# A minibinder for gamma-hexachlorocyclohexane dehydrochlorinase, edit by edit

The target was gamma-hexachlorocyclohexane dehydrochlorinase: MSKTLEDRIDELEARHQIYEVIANYNHGVDKKDRELFMDVWEENAIWDLGDPGGCCRNKQEILERLEISWRDVPKTHHYTVNIVVTTDMENGMATAISDLDATAMDKEGTAFVIAGTYYDRFSKSTGKWRLAERKVKIHSFTPVSDLAAAKPSTHTNG

The starting minibinder was: MNLAEEKEAALKELDELKQQAKEEMKKGEEEGNKDKLFLTVNLIFFALQMMAAVEFAKSKEEVRKLLKEGKRVLRKGVREARAL

Here is the predicted structure of the unmutated complex.
């Protein structure tokens, strides 16, 4: 293997940029930053939420699904950890597997913790690393009955 | 009924079943019944996912299929929750 120093630096930079794409998905969804969230996706990206959640097949469908999620589950806080990235620098592609841990509260105040796994594909087809596919596998929803003291979030103005 | 009207009707039915699961969840909280709590939170999530899928459906046939599956799972689940 005849990787130059520049090749090794490029790979490390790609890994770092992929980590930021993963983080910006969370910042975007949790902080209602539509532009940040939508910028993580390729134009024809797949957001596969599994059955029965369905599958989005482009940015327009992803945006519509995001808006529904914000309406119905307005409060979330995501952590993505245990991230393992595999790069294919020659083809401008990468994959990742990671774990999801999130707290969530629906619009009626039901609170739960979500545990899951992300199976991701990335591409640099437009010069910037973006998600080409995120497949979500949910393992559990755990009720949380005493989060009010640790979860100071109300948006009620009435 | 057009597609939008069928979606609205299906969403109402699924939401009613979700609310029944939430009623059982509240009983589980008051009783300290962990099995009931676990089942009902999973039913609530299932209902949220089904309702989102109904909103994305592109045909009346798809809405009807989703509603049939949603009602089957949620009715069974609520009955089971009540028995716990």
């Amino acid at each position: 293997m005849s990787k130059t120093l520049e090749d090794r630096i490029d790979e490390l930079e790609a890994r770092h940029q992929i980590y930021e794409v993963i983080a910006n998905y969370n910042h975007g969804v949790d902080k209602k930053d539509r532009e940040l969230f939508m910028d993580v996706w390729e134009e024809n990206a797949i957001w596969d939420l599994g059955d029965p959640g369905g599958c989005c097949r482009n940015k327009q469908e992803i945006l519509e699904r995001l808006e529904i999620s914000w309406r119905d589950v307005p409060k979330t806080h995501h952590y993505t950890v245990n991230i393992v990235v595999t790069t294919d620098m020659e083809n401008g592609m990468a994959t990742a597997i990671s774990d999801l841990d999130a707290t969530a509260m629906d619009k009626e105040g039901t609170a739960f913790v979500i545990a899951g796994t992300y199976y991701d594909r990335f591409s640099k087809s437009t010069g910037k690393w973006r998600l080409a596919e995120r497949k979500v596998k949910i393992h559990s929803f755990t009720p949380v009955s005493d989060l009010a003291a640790a979860k100071p979030s109300t948006h009620t103005n009435g | 009924m057009n597609l939008a009207e069928e979606k609205e009707a299906a969403l109402k039915e699924l939401d009613e079943l979700k609310q029944q699961a939430k009623e059982e969840m509240k009983k589980g909280e008051e009783e300290g019944n962990k099995d009931k709590l676990f089942l009902t939170v999973n039913l609530i999530f299932f209902a949220l996912q089904m309702m989102a899928a109904v909103e994305f459906a592109k045909s009346k046939e798809e809405v009807r299929k989703l509603l049939k599956e949603g009602k089957r799972v949620l009715r069974k689940g609520v009955r089971e929750a009540r028995a716990l």

All structures and binding effects described here were predicted by computation, not measured in a laboratory.

## Helix 2 at positions 53 and 55

The first step, A53Q in the binder's helix 2, was predicted to boost binding. Ala53 had only grazed the target's Pro52. Gln53 hydrogen-bonded to that proline's backbone and lay against Gly53 and Gly54 in the same target loop. Glycines leave a loop's backbone accessible, which probably suited a longer, polar side chain. This variant became the baseline, the design against which the next edit was judged.

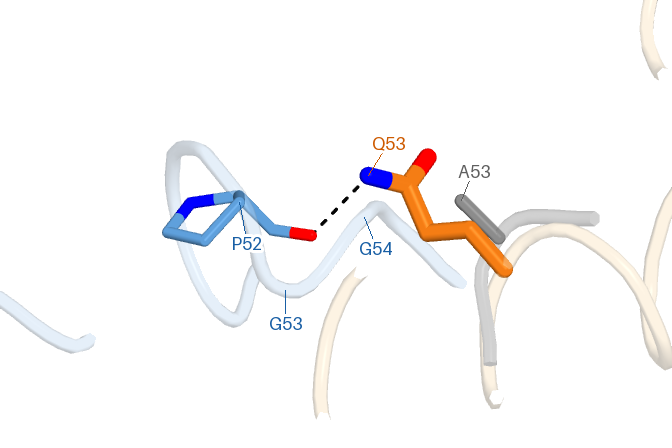
A53Q beside target Pro52, Gly53 and Gly54, with the old side chain gray, the new one orange and target residues blue. Here and below, any dashes link polar atoms that lie close in one sampled model; only those that persist from model to model count as bonds in the text.

With E55W, also in helix 2, predicted affinity fell sharply. Glu55 had rested against the target's Ile68 and formed a salt bridge with Arg71, despite the like charge of Asp72 nearby. The variant could not be placed reliably on the target, so its contacts were unknown, but tryptophan cannot supply a negative charge to pair with arginine. The edit was dropped.

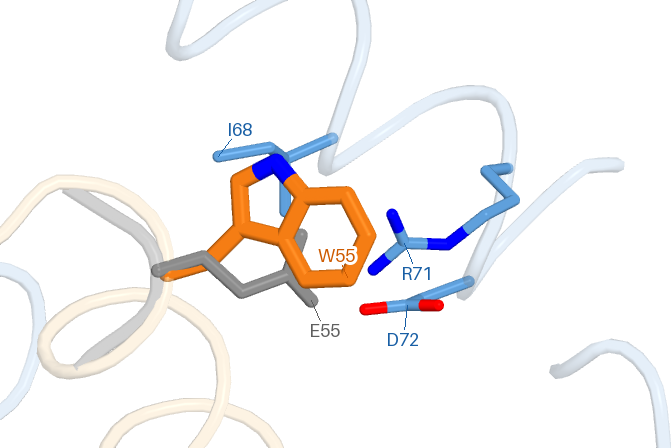
E55W laid onto the earlier design's pose, with target Ile68, Arg71 and Asp72.

## The target loop at Glu108 and the neighboring strands

K18V, in helix 1, was predicted to bind far more weakly than the baseline. Lys18 had made a salt bridge with Glu108 in a target loop. Valine is short and uncharged, so losing that pairing was a likely cause, although the variant gave no trustworthy bound structure to inspect. Lys18 stayed.

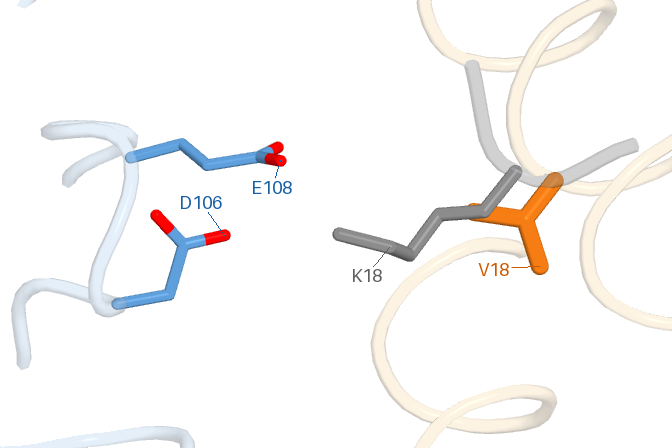
K18V with target Asp106 and Glu108.

The next step, L37M in helix 2, left predicted affinity about level. Leu37 had made only glancing contact with Pro143 on a target strand, whereas Met37 settled against it. The fuller contact brought no clear advantage, and the baseline kept leucine.

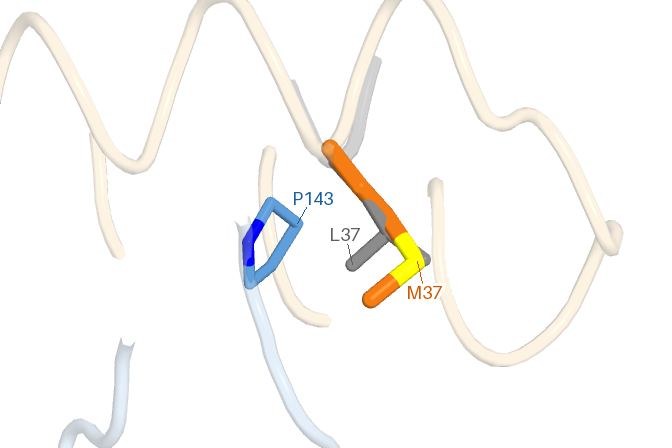
L37M beside target Pro143.

M25H, in helix 1, outperformed the baseline in silico. Both methionine and histidine leaned on Thr110 in a target strand. The binder's Val41 also picked up packing against the target's Phe141, a contact seen in the starting design too. A compact, polar ring may have suited the partly polar threonine, but the contacts offered no firm explanation. His25 was carried forward.

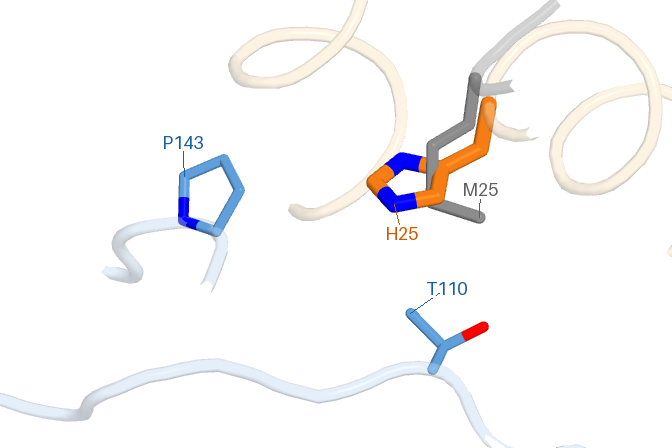
M25H with target Thr110 and Pro143.

## The target helix at Arg65 and the patch at Phe141

F56Q, in helix 2, was predicted to bind much more tightly. Phe56 had pressed against the target's Cys56 and its helical residues Glu61, Glu64, Arg65 and Ile68. Gln56 still packed against Arg65, while hydrogen-bonding to it, to Glu64 and to the backbone of Glu61. The binder's Phe45 also gained contact with the target's Pro52. This largely charged surface seemed to accommodate a slim, flexible side chain more readily than a rigid aromatic ring. The edit joined the baseline.

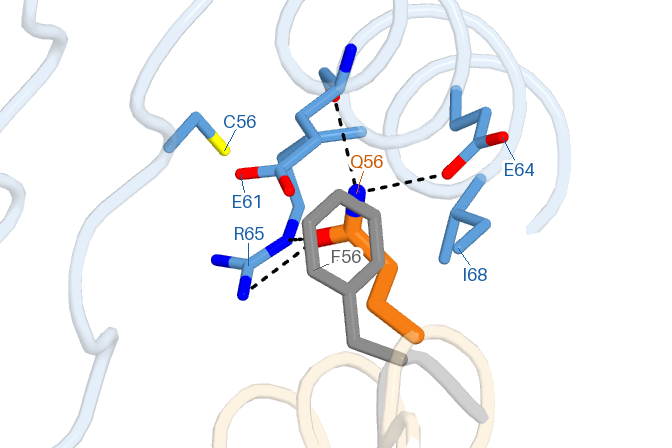
F56Q among target Cys56, Glu61, Glu64, Arg65 and Ile68.

V41W, earlier in helix 2, was predicted to diminish binding greatly. Val41 had nestled against the target's hydrophobic Phe112, Phe141 and Pro143. Trp41 kept those partners and reached Thr110, but helix 1 paid for it. The binder's Gln19 and Lys22 lost their hydrogen bonds to target Glu108 and Thr110, respectively, and His25 came away from Thr110. The bulky ring probably crowded helix 1 off its site, and valine was retained.

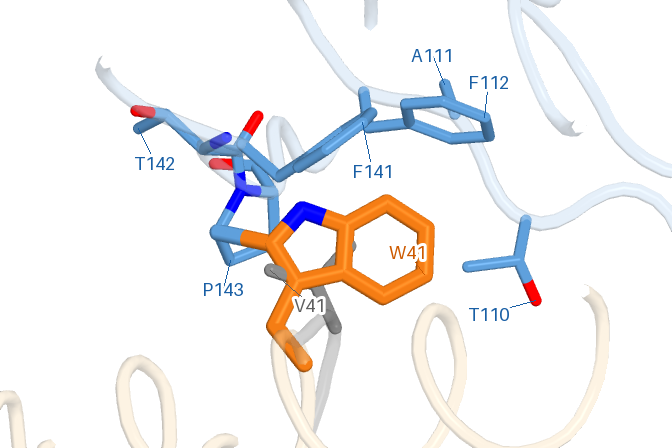
V41W with target Thr110, Ala111, Phe112, Phe141, Thr142 and Pro143.

## Around the turn between the binder's helices 1 and 2

E30I, late in helix 1, made no appreciable difference to predicted binding. Neither glutamate nor isoleucine held a lasting contact with the target, which likely explained why trading a charge for a hydrophobic group mattered so little. The baseline was unchanged.

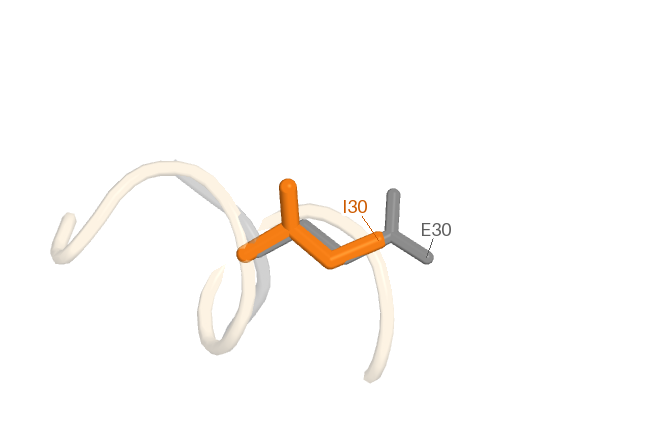
E30I, with no target residue near enough to draw.

Predicted affinity held roughly steady with K34D, early in helix 2. The edit reversed a charge, but neither side chain engaged the target consistently, so there was apparently no pairing to break. It was not adopted.

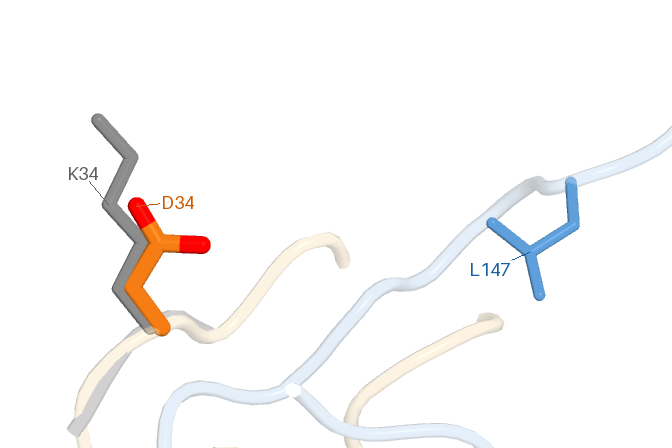
K34D with target Leu147.

F38M, a turn further along helix 2, performed about as well as the baseline in silico. Phe38 had covered the target's Thr142 and Pro143, while Met38 touched only Pro143. The aromatic ring and its threonine contact thus appeared dispensable, though Phe38 remained in the baseline.

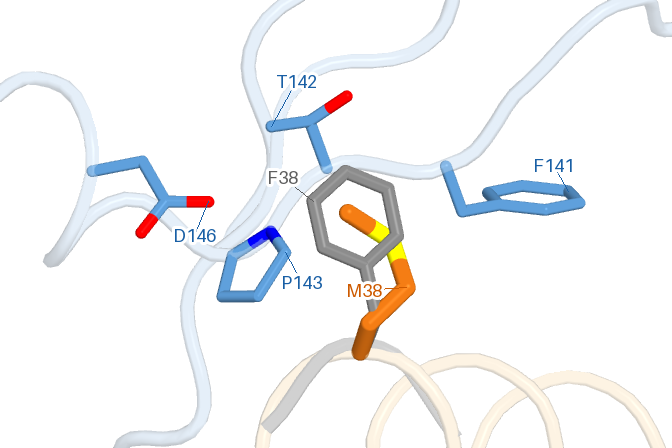
F38M with target Phe141, Thr142, Pro143 and Asp146.

## The charged flanks of the interface

Q56M, in helix 2, was predicted to bind about as tightly as the baseline. Met56 gave up glutamine's hydrogen bonds and packed along the target's Glu61, Glu64, Arg65 and Ile68. Elsewhere, the binder's Asn42 gained a hydrogen bond to the backbone of target Phe141, and its Phe45 lost contact with target Pro52. Since methionine matched glutamine, the earlier gain over phenylalanine may have owed more to shape and flexibility than to hydrogen bonding. Gln56 stayed.

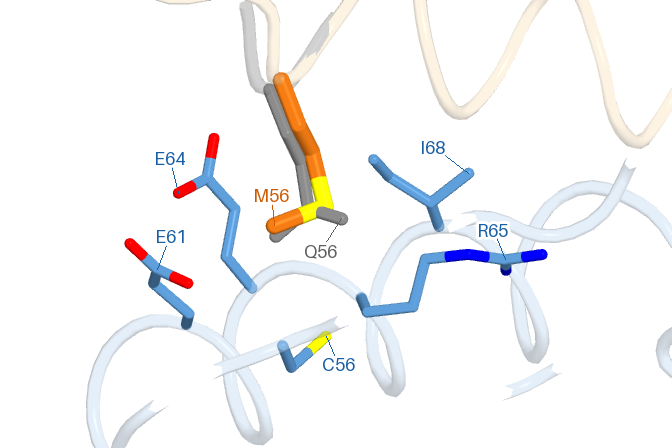
Q56M among target Cys56, Glu61, Glu64, Arg65 and Ile68.

K18S, in helix 1, underperformed by a wide margin in silico. The salt bridge to the target's Glu108 vanished, and Ser18 found no stable partner. The binder also shifted: its Lys22 and His25 lost their respective hydrogen bond and packing with target Thr110, and its Val41 left target Pro143. Together with K18V, this suggested that lysine's reach and positive charge helped hold the whole binder in position. The edit was discarded.

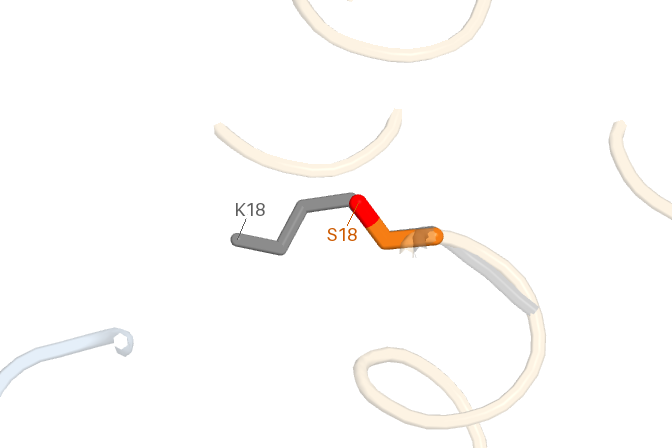
K18S, with the old binder laid onto the new pose and no target residue close enough to draw.

## Along helix 2 and back to the turn

F38I, in helix 2, left predicted binding essentially unchanged. Like methionine, isoleucine kept the contact with the target's Pro143 and gave up Thr142. The binder's Phe45 additionally met target Ile138. Position 38 seemed to accept hydrophobic side chains of several shapes, and the baseline kept phenylalanine.

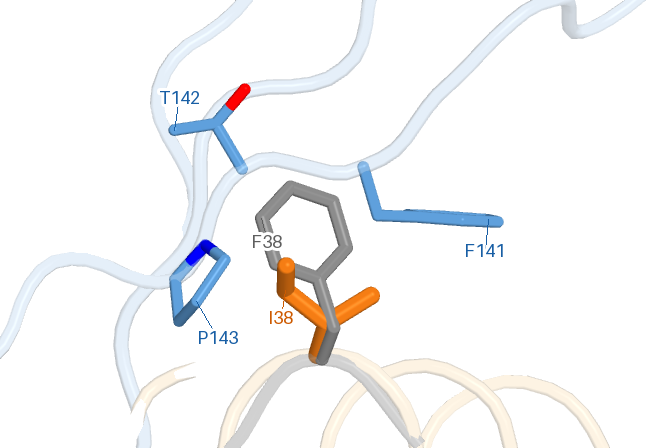
F38I with target Phe141, Thr142 and Pro143.

E55W, now made in helix 2 of a baseline carrying His25 and Gln56, was predicted to bind worse. Trp55 preserved the packing against the target's Ile68 but lost the salt bridge to Arg71. The binder's Phe45 gained target Ile138, while its Met50 lost target Pro52. Both tests of this edit suggested that pairing with Arg71 outweighed any repulsion from Asp72, although tryptophan's bulk could also have contributed. Glu55 was kept.

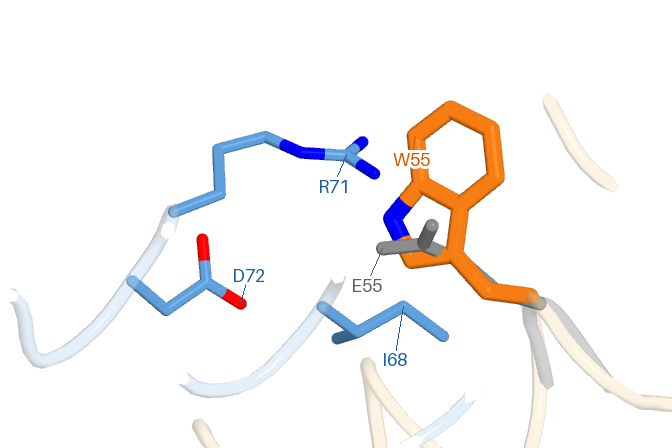
E55W with target Ile68, Arg71 and Asp72.

With E31R, late in helix 1, predicted affinity stayed about where it was. Neither glutamate nor arginine made a persistent contact with the target. The binder's Phe45 picked up target Ile138, without evident benefit, and the edit was not carried forward.

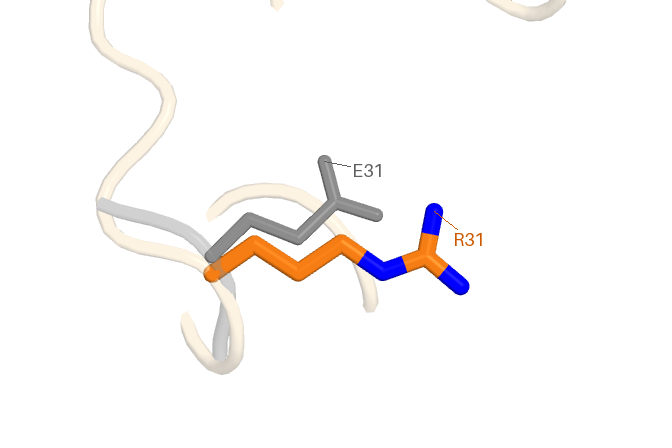
E31R, with no target residue within drawing range.

## The whole interface

The best design of the series combined A53Q, M25H and F56Q. It was predicted to bind far more tightly than the start, through a confidently modelled interface.

Its sequence was: MNLAEEKEAALKELDELKQQAKEEHKKGEEEGNKDKLFLTVNLIFFALQMMAQVEQAKSKEEVRKLLKEGKRVLRKGVREARAL

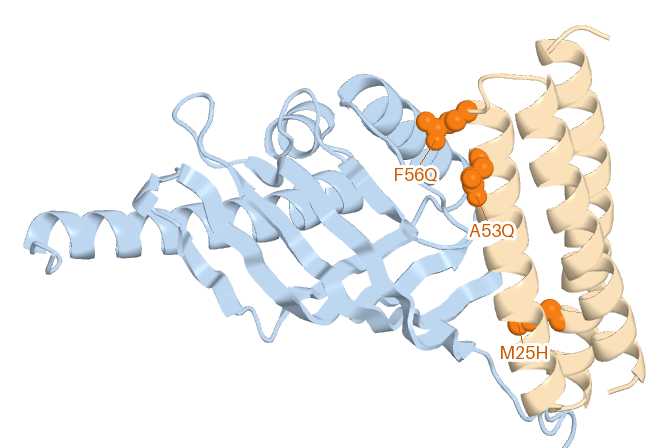
The final complex, with the target pale blue, the binder pale orange and side chains that differ from the start as orange spheres.

On helix 1, the predictions favored long, positive side chains facing the target's acidic residues. Lys18 paired with target Glu108, and Lys22 with Asp106 and Glu108. The binder's Gln19 added a hydrogen bond to Glu108, and histidine was preferred to methionine at position 25, against target Thr110.

On helix 2, they favored a compact hydrophobic residue at position 41, against target Phe112, Phe141 and Pro143. The binder's Phe45, Phe46, Gln49 and Met50 gathered around target Pro52, though these were never varied. Further along, the preferences were Gln53 to reach the target's loop backbone, an acidic Glu55 opposite target Arg71, and a flexible glutamine or methionine at position 56.

The changes to avoid, by these predictions, were short, uncharged residues at binder position 18, tryptophan at 41 or 55, and phenylalanine at 56. The hydrophobic swaps at 37 and 38 and the charge changes at 30, 31 and 34 had little effect on predicted binding.